# Shaping a nanobody against a winged helix-turn-helix regulator

The target, a winged helix-turn-helix transcriptional regulator from Phytoactinopolyspora (possibly just one domain of it): MTANTFDPNAGGPGYIYLKLADHVVALIDAGRLRPGAQLWPERQMATRFRVSIGTARRATEELRQRGLVVTLPAKGTYITCPAGPTEPDPEQPSNGQGSR

The starting binder, a nanobody (VHH): QVQLVESGGGLVQAGGSLRLSCAASGSIFNIKAMGWYRQAPGKQRELVAVILVGGITIYADSVEGRSTISSDNAKNTVYLQLSSLKPEDTAVYYCNAIDRSPRGGYGELDYWGQGTQVTVSS

Predicted complex (target, then binder):
């Protein structure tokens, strides 16, 4: 499977930028994008995956929020190894469970 | 709110070595990258070496093989060892840290030190 197999209409309803972010995660998990590699610039991502530049930007922002990329000043965006769990988005129910 | 404290700059003869260090303190949430950039007179600031969360390192081609970046994660400190220094390494070296934005923004917060001068005399 290649980076060009993204289909924004596959997988049912949902925001295209989230589907694109999930596709990039799948490439990372498959070893097709390794830690330390540079993510495509937003313009190139938009062309490659046939999405708007705004969608590519939002997908990149989503990857940053998930801790999967970091943007280095004057260099671009790079795949990183997650440091470990961070606190979830406040909208997620975490329940005040006392387990663990 | 994050402060970066740099040390180790100075004047050195060509062929010599320097060790730069940079400690981050203050309201740190989750540092994603720390490292060093440099700017020579009349040139744009350029990456020298960066260490990413997880330990992956990125070096500029011009210093690869002559530099080593390392970190002390317990102290939020990074070190840059430069060896075989050349006059073209003369620049102000800036520490940079990229912290994860906590929750108000879906981005990253970048912080810079004040810079430390490295001068390599021939």
């Amino acid at each position: 499977m290649t980076a060009n197999t993204f289909d924004p209409n596959a997988g049912g309803p949902g925001y295209i930028y989230l589907k694109l972010a999930d596709h990039v995660v799948a490439l990372i998990d498959a070893g097709r994008l390794r830690p330390g590699a540079q993510l495509w610039p937003e313009r190139q991502m938009a062309t490659r995956f046939r999405v708007s530049i705004g969608t590519a930007r939002r997908a990149t922002e989503e990857l940053r929020q998930r801790g999967l990329v970091v943007t280095l000043p004057a260099k671009g965006t790079y795949i990183t190894c997650p440091a470990g769990p961070t606190e979830p988005d406040p909208e997620q129910p975490s329940n005040g469970q006392g387990s663990r | 709110q994050v402060q970066l404290v740099e040390s180790g700059g100075g004047l050195v003869q060509a062929g010599g070595s320097l060790r730069l260090s940079c400690a981050a303190s203050g309201s740190i949430f989750n540092i994603k990258a720390m490292g060093w950039y440099r700017q020579a007179p009349g040139k744009q600031r350029e990456l020298v070496a960066v260490i990413l969360v997880g330990g992956i390192t990125i070096y500029a081609d011009s210093v690869e093989g002559r530099s080593t970046i390392s970190s002390d994660n317990a102290k939020n400190t990074v070190y840059l060892q430069l060896s075989s220094l050349k006059p073209e390494d003369t620049a102000v070296y800036y520490c940079n840290a990229i912290d994860r934005s906590p929750r108000g923004g879906y981005g990253e917060l970048d912080y810079w030190g004040q810079g430390t001068q490295v001068t390599v005399s021939s």

The target site combines a helical stretch around Arg64 and Gln65, strands carrying Val69 to Leu72, Lys75 and Tyr78, and loop residues including Pro35, Gly36, Pro73 and Thr80. Numbering runs sequentially along each chain, with no antibody scheme applied.

All structures and binding effects here are computed, not measured. Each round makes a substitution in the baseline, the best binder so far.

## CDR2 and the target's strands

Round 1. Is the L52Y variant predicted to be the better binder?

Prediction: No, far worse. The binder's Leu52, in CDR2, only grazes target Gly36, Val70, Leu72 and Ile79, and the tyrosine variant has no reliable pose. A light touch need not mean spare room, and the ring may simply be too large.

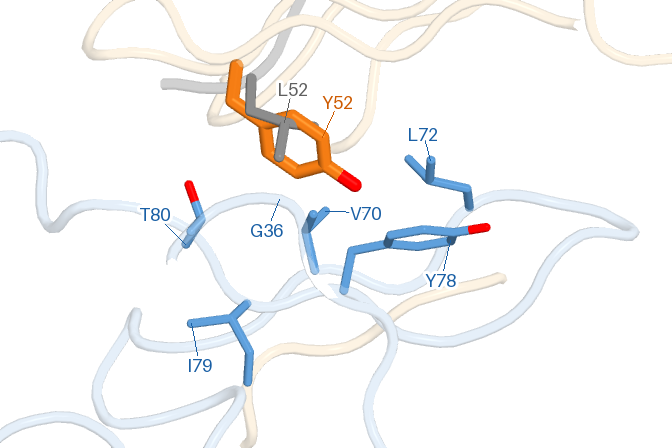
L52Y laid onto the earlier pose near target Gly36, Val70 and Leu72, with the old side chain gray, the new one orange and target residues blue. Each close-up shows one of several predicted models, with close polar atoms joined by dashes; the text follows the consensus of the predictions, so the two can differ.

Round 2. In the model, does V53L tighten or loosen the complex?

Prediction: Neither, so valine stays. The binder's Val53 rests against target Thr80, while leucine just brushes Thr80 and Cys81. Another hydrophobic side chain seems acceptable even with a looser fit.

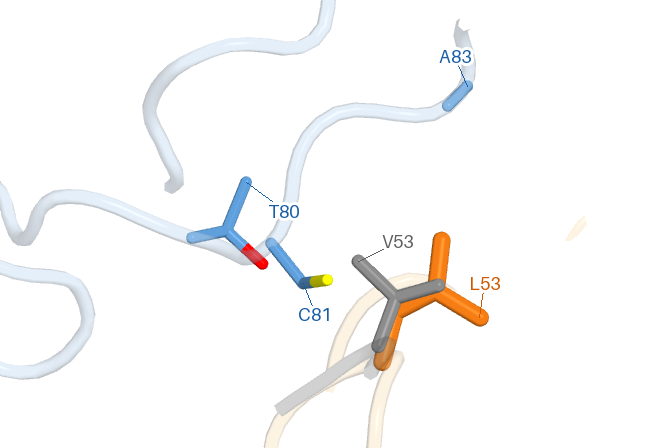
V53L with target Thr80, Cys81 and Ala83.

## CDR3 from Arg64 to Pro73 of the target

Round 3. Would E108R be worth keeping?

Prediction: No, binding declines steeply. The binder's Glu108 lies against target Arg64 and Val70 and hydrogen-bonds to the backbone of Thr71. Arginine leaves no dependable pose, plausibly because it brings a long, positive side chain up to the positive Arg64.

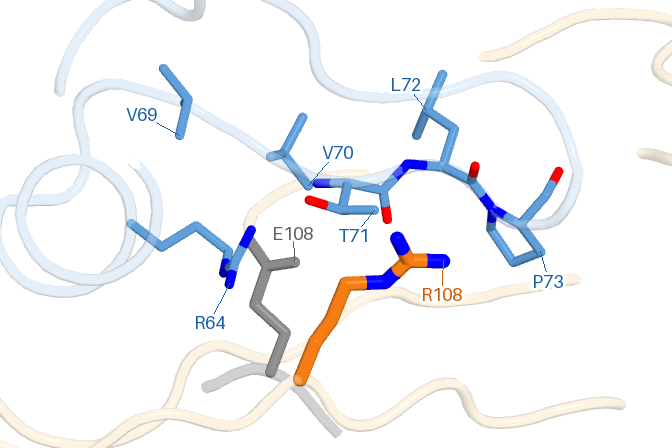
E108R laid onto the earlier pose near target Arg64, Val70 and Thr71.

Round 4. Were the binder to carry E108I, how would it fare against the baseline?

Prediction: Likely worse. Again the model cannot place the binder with confidence. Isoleucine might suit target Val70, but its side chain cannot hydrogen-bond to Thr71, which suggests that this position needs a polar tip.

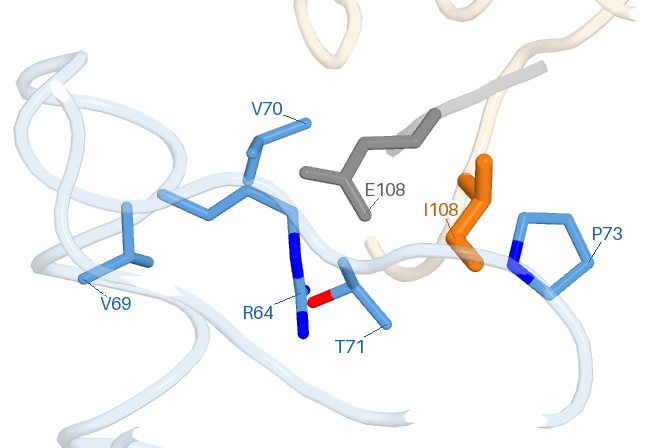
E108I with target Arg64, Val70 and Thr71.

Round 5. What verdict would you give N96P?

Prediction: Strongly unfavourable. The binder's Asn96, at the base of CDR3, sits against target Pro73, and with proline no trustworthy pose emerges. Proline lacks a backbone NH and restricts the chain, so it may distort the loop's footing.

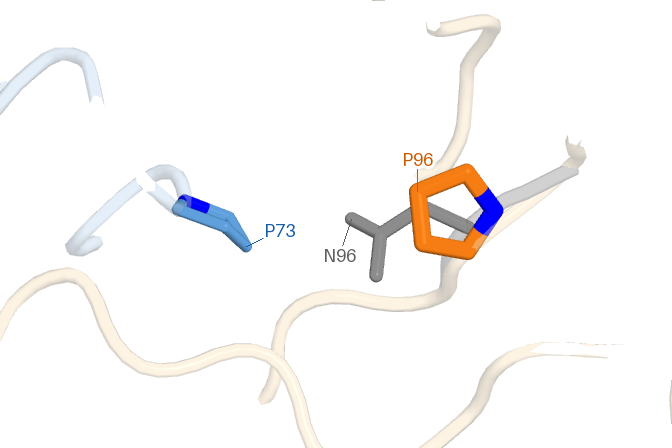
N96P laid onto the earlier pose beside target Pro73.

## The flanks of the site and CDR1

Round 6. Is I56N predicted to make a better binder?

Prediction: No, a comparable one, and isoleucine stays. The binder's Ile56, in CDR2, meets target Pro35, while asparagine meets both Pro35 and Gly36. Hydrophobicity seems to matter little beside this loop.

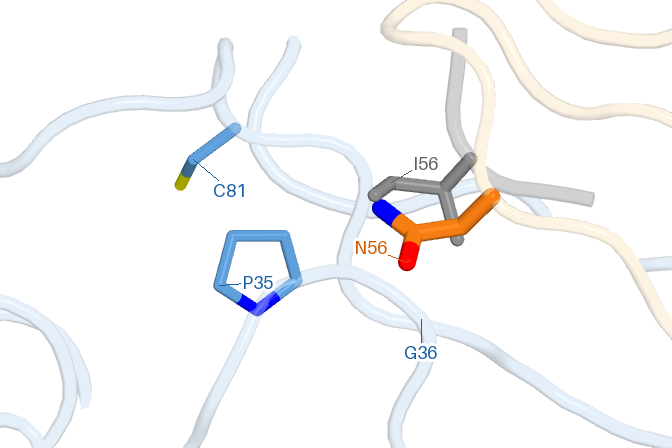
I56N with target Pro35, Gly36 and Cys81.

Round 7. Does Y106S tighten or loosen the modelled complex?

Prediction: It tightens it, and Y106S enters the baseline. The binder's Tyr106, in CDR3, leans on target Gln65. Serine gives up that packing, and its own backbone hydrogen-bonds to target Arg64. Removing the ring probably lets the loop settle against the helix.

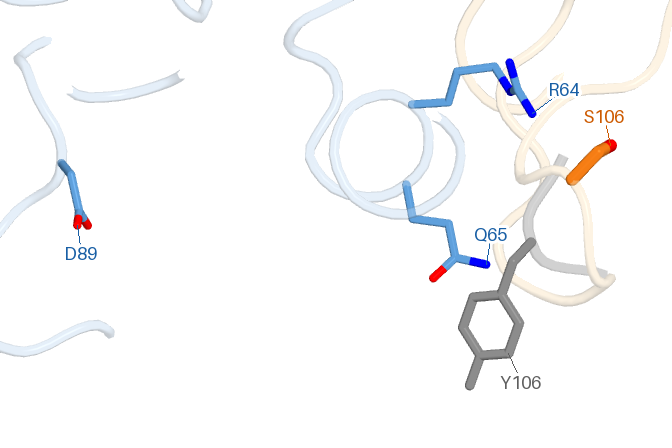
Y106S with target Arg64, Gln65 and Asp89.

Round 8. If K32Q were adopted, would it earn its place?

Prediction: Yes, binding improves, and the baseline now carries Y106S+K32Q. The binder's Lys32, in CDR1, hydrogen-bonds to the backbone of target Arg64 and Val69 in the starting design, but by this round it only packs against Val70, as glutamine does too. Nearby, binder Leu52 gains contact with target Leu72, and binder Ile98 trades Leu72 for Pro73. Shedding a positive charge near Arg64 while staying slender and polar may be what helps.

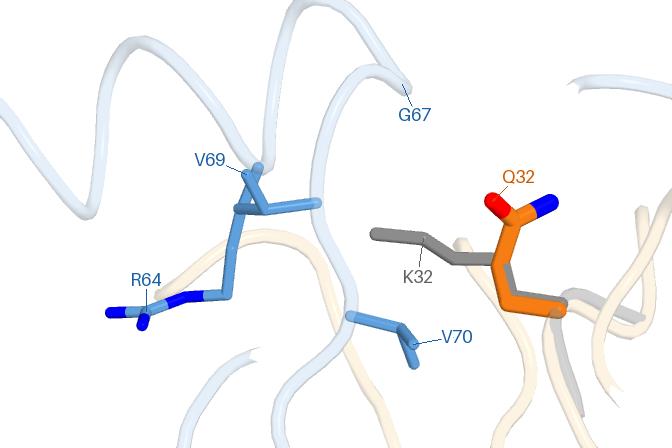
K32Q with target Arg64, Val69 and Val70.

Round 9. How would a binder with V53S fare against the baseline?

Prediction: Likely worse. The binder's Val53 loses its seat on target Thr80, and serine scarcely reaches Cys81. Leucine also fits loosely yet is tolerated, so the likelier cause is the loss of hydrophobic bulk.

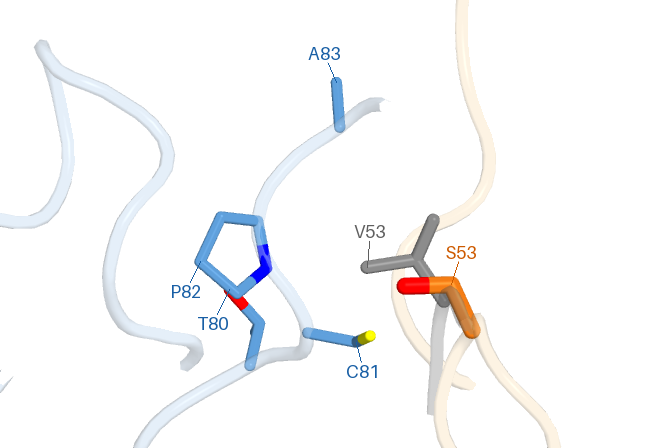
V53S with target Thr80, Cys81 and Pro82.

Round 10. What is your verdict on S106T?

Prediction: Neutral, so serine remains. Both binder residues make the same backbone hydrogen bond to target Arg64. A bond from the main chain can evidently accommodate either small side chain.

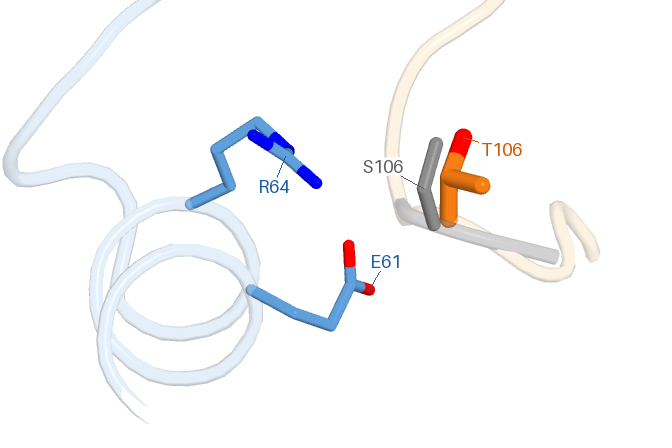
S106T with target Glu61 and Arg64.

## CDR1 and CDR2 around target Val70

Round 11. Is the Q32Y variant predicted to bind better?

Prediction: No, far worse. Tyrosine keeps the contact that binder Gln32 has with target Val70 and adds Gly67, while binder Arg100 gains a hydrogen bond to the backbone of target Arg64. These additions do not explain the decline, though the rigid ring may fit poorly.

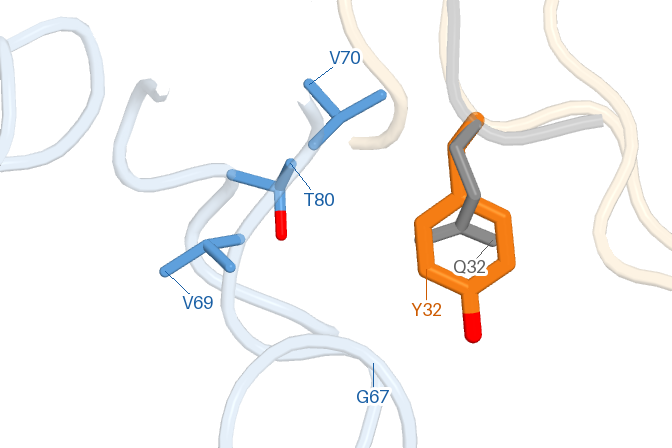
Q32Y with target Gly67, Val69 and Val70.

Round 12. In the model, does L52V tighten or loosen the complex?

Prediction: It loosens it greatly. The binder's Leu52 now packs against target Leu72, whereas valine meets Val70 and Thr80 instead. With both a larger and a smaller residue faring badly, leucine's particular length and shape appear to matter.

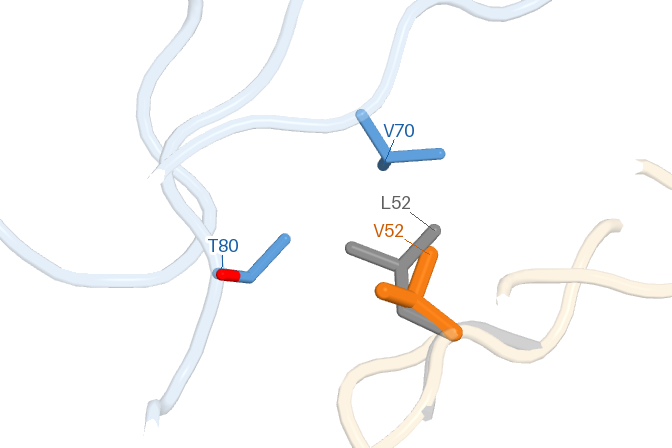
L52V with target Val70 and Thr80, the old binder laid onto the new pose.

Round 13. Would I56V be worth keeping?

Prediction: Not especially, as binding barely changes. The binder's Ile56 now touches target Pro35 and Gly36, and valine keeps only Pro35. Binder Leu52 also slips off target Leu72 at no evident cost, so that contact alone is unlikely to explain the value of leucine.

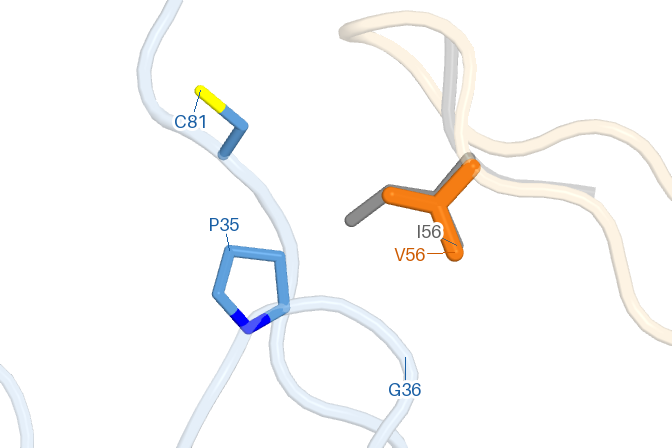
I56V with target Pro35, Gly36 and Cys81.

Round 14. How would L52Y fare against the present baseline?

Prediction: Likely far worse. The binder's Leu52 starts out against target Leu72 this time, but tyrosine again yields no convincing pose. The same result in two backgrounds strengthens the inference that the ring does not fit.

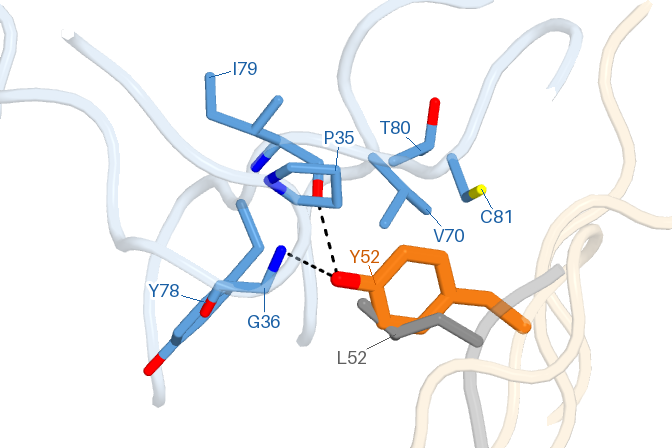
L52Y with target Gly36, Val70, Tyr78 and Ile79.

## Across the three CDRs

Round 15. What verdict would you give E108Q?

Prediction: Strongly favourable, and it joins the baseline. Like Glu108, the binder's Gln108 touches target Arg64 and hydrogen-bonds to the backbone of Thr71, but it packs against Thr71 in place of Val70. Binder Ile98 moves from target Pro73 to Leu72, and binder Arg100 reaches target Arg66.

Despite the neighbouring Arg64, a negative charge appears unnecessary. Glutamine keeps glutamate's reach, can both donate and accept hydrogen bonds, and is easier to bury. A neutral, polar requirement would also fit the results for arginine and isoleucine.

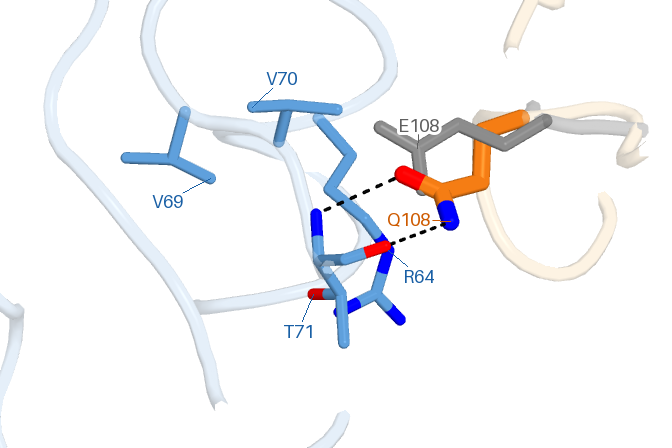
E108Q with target Arg64, Val70 and Thr71.

Round 16. Is I56Y predicted to give the better binder?

Prediction: No, a comparable one, so it is not adopted. Tyrosine retains the contacts of binder Ile56 with target Pro35 and Gly36 and adds Cys81. Small, polar and aromatic replacements all perform alike, as one might expect at an open rim.

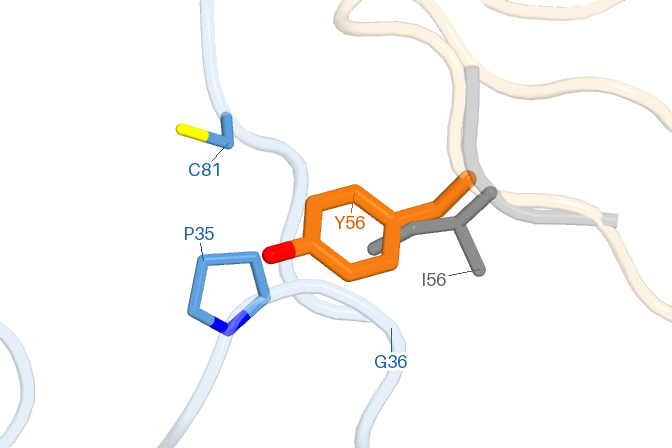
I56Y with target Pro35, Gly36 and Cys81.

Round 17. Does Q32L tighten or loosen the modelled complex?

Prediction: It loosens it. Leucine touches target Val70 just as binder Gln32 does, but the pose shifts. Binder Val53 leaves target Thr80, and binder Arg100 gains a hydrogen bond to the backbone of target Arg66. A hydrophobic neighbour evidently does not guarantee that a hydrophobic side chain will suit, and glutamine's slender, polar form may seat the binder better.

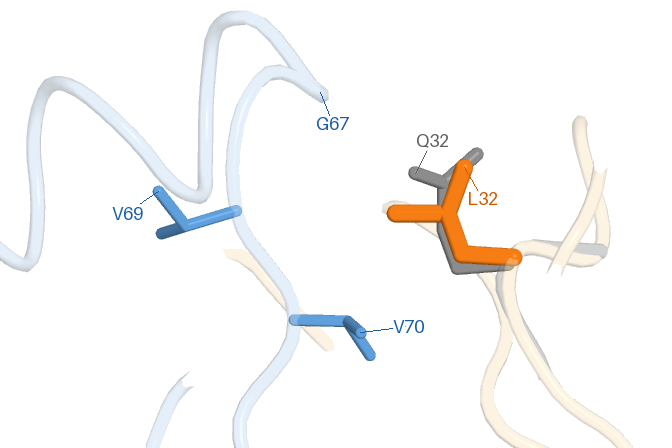
Q32L with target Gly67, Val69 and Val70, the old binder laid onto the new pose.

Round 18. If N30G were adopted, would it be worth keeping?

Prediction: Not especially, since binding hardly moves, and asparagine stays. Neither residue at this CDR1 position holds a lasting contact with the target. Binder Arg100 picks up a hydrogen bond to the backbone of target Arg66, without apparent benefit.

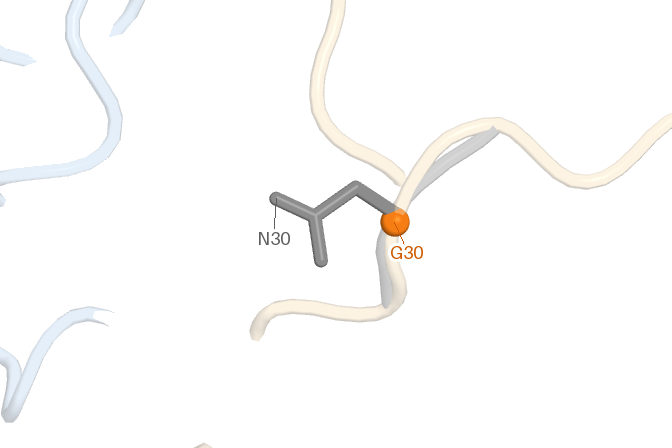
N30G with the old binder laid onto the new pose and no target residue close enough to draw.

## The whole interface

The best design carries K32Q+Y106S+E108Q. It is predicted to bind far better than the starting nanobody, and its interface is modelled with confidence.

Its sequence: QVQLVESGGGLVQAGGSLRLSCAASGSIFNIQAMGWYRQAPGKQRELVAVILVGGITIYADSVEGRSTISSDNAKNTVYLQLSSLKPEDTAVYYCNAIDRSPRGGSGQLDYWGQGTQVTVSS

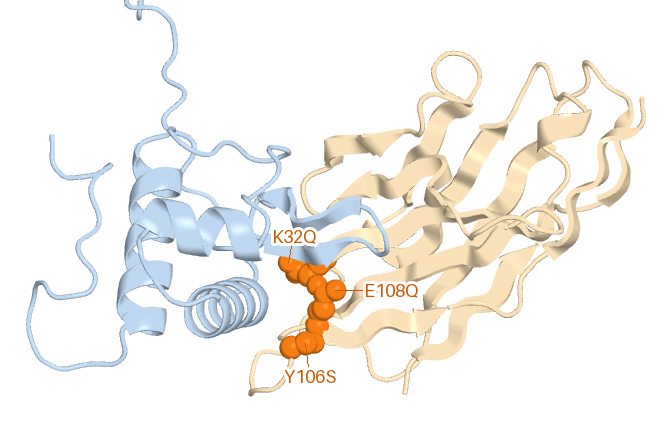
The whole final complex, with the target pale blue, the binder pale orange and the side chains that differ from the start as orange spheres.

What does this target want from a binder? Along its strands, the predictions favor hydrophobic cover. Binder Ala33 and Ile98 meet target Val70, and binder Val50, Leu52 and Ile98 meet target Leu72. Binder Ile58 rests on target Tyr78. From the framework, Tyr37 and Trp112 contact target Pro73, and Leu47 contacts target Lys75. Of these binder positions only 52 is varied, and it prefers leucine to both tyrosine and valine.

Toward the helix, the predictions favor hydrogen bonds and neutral, polar substitutions. Binder Arg100 and the backbone of Gly104 and Gly105 bond to target Gln65. A small serine or threonine at binder position 106 suits the backbone bond to target Arg64. Glutamine is preferred at 108, where it bonds to the backbone of target Thr71, and at 32, beside target Val70. In CDR2, position 53 does best with valine or leucine, while 56 accepts varied chemistry.

The predictions argue against aromatic rings at binder positions 32, 52 and 106, positive charge at 32 or 108, leucine at 32, isoleucine at 108, serine at 53 and proline at 96. An added contact is not enough to keep a substitution, since shape and chemistry appear to count for more.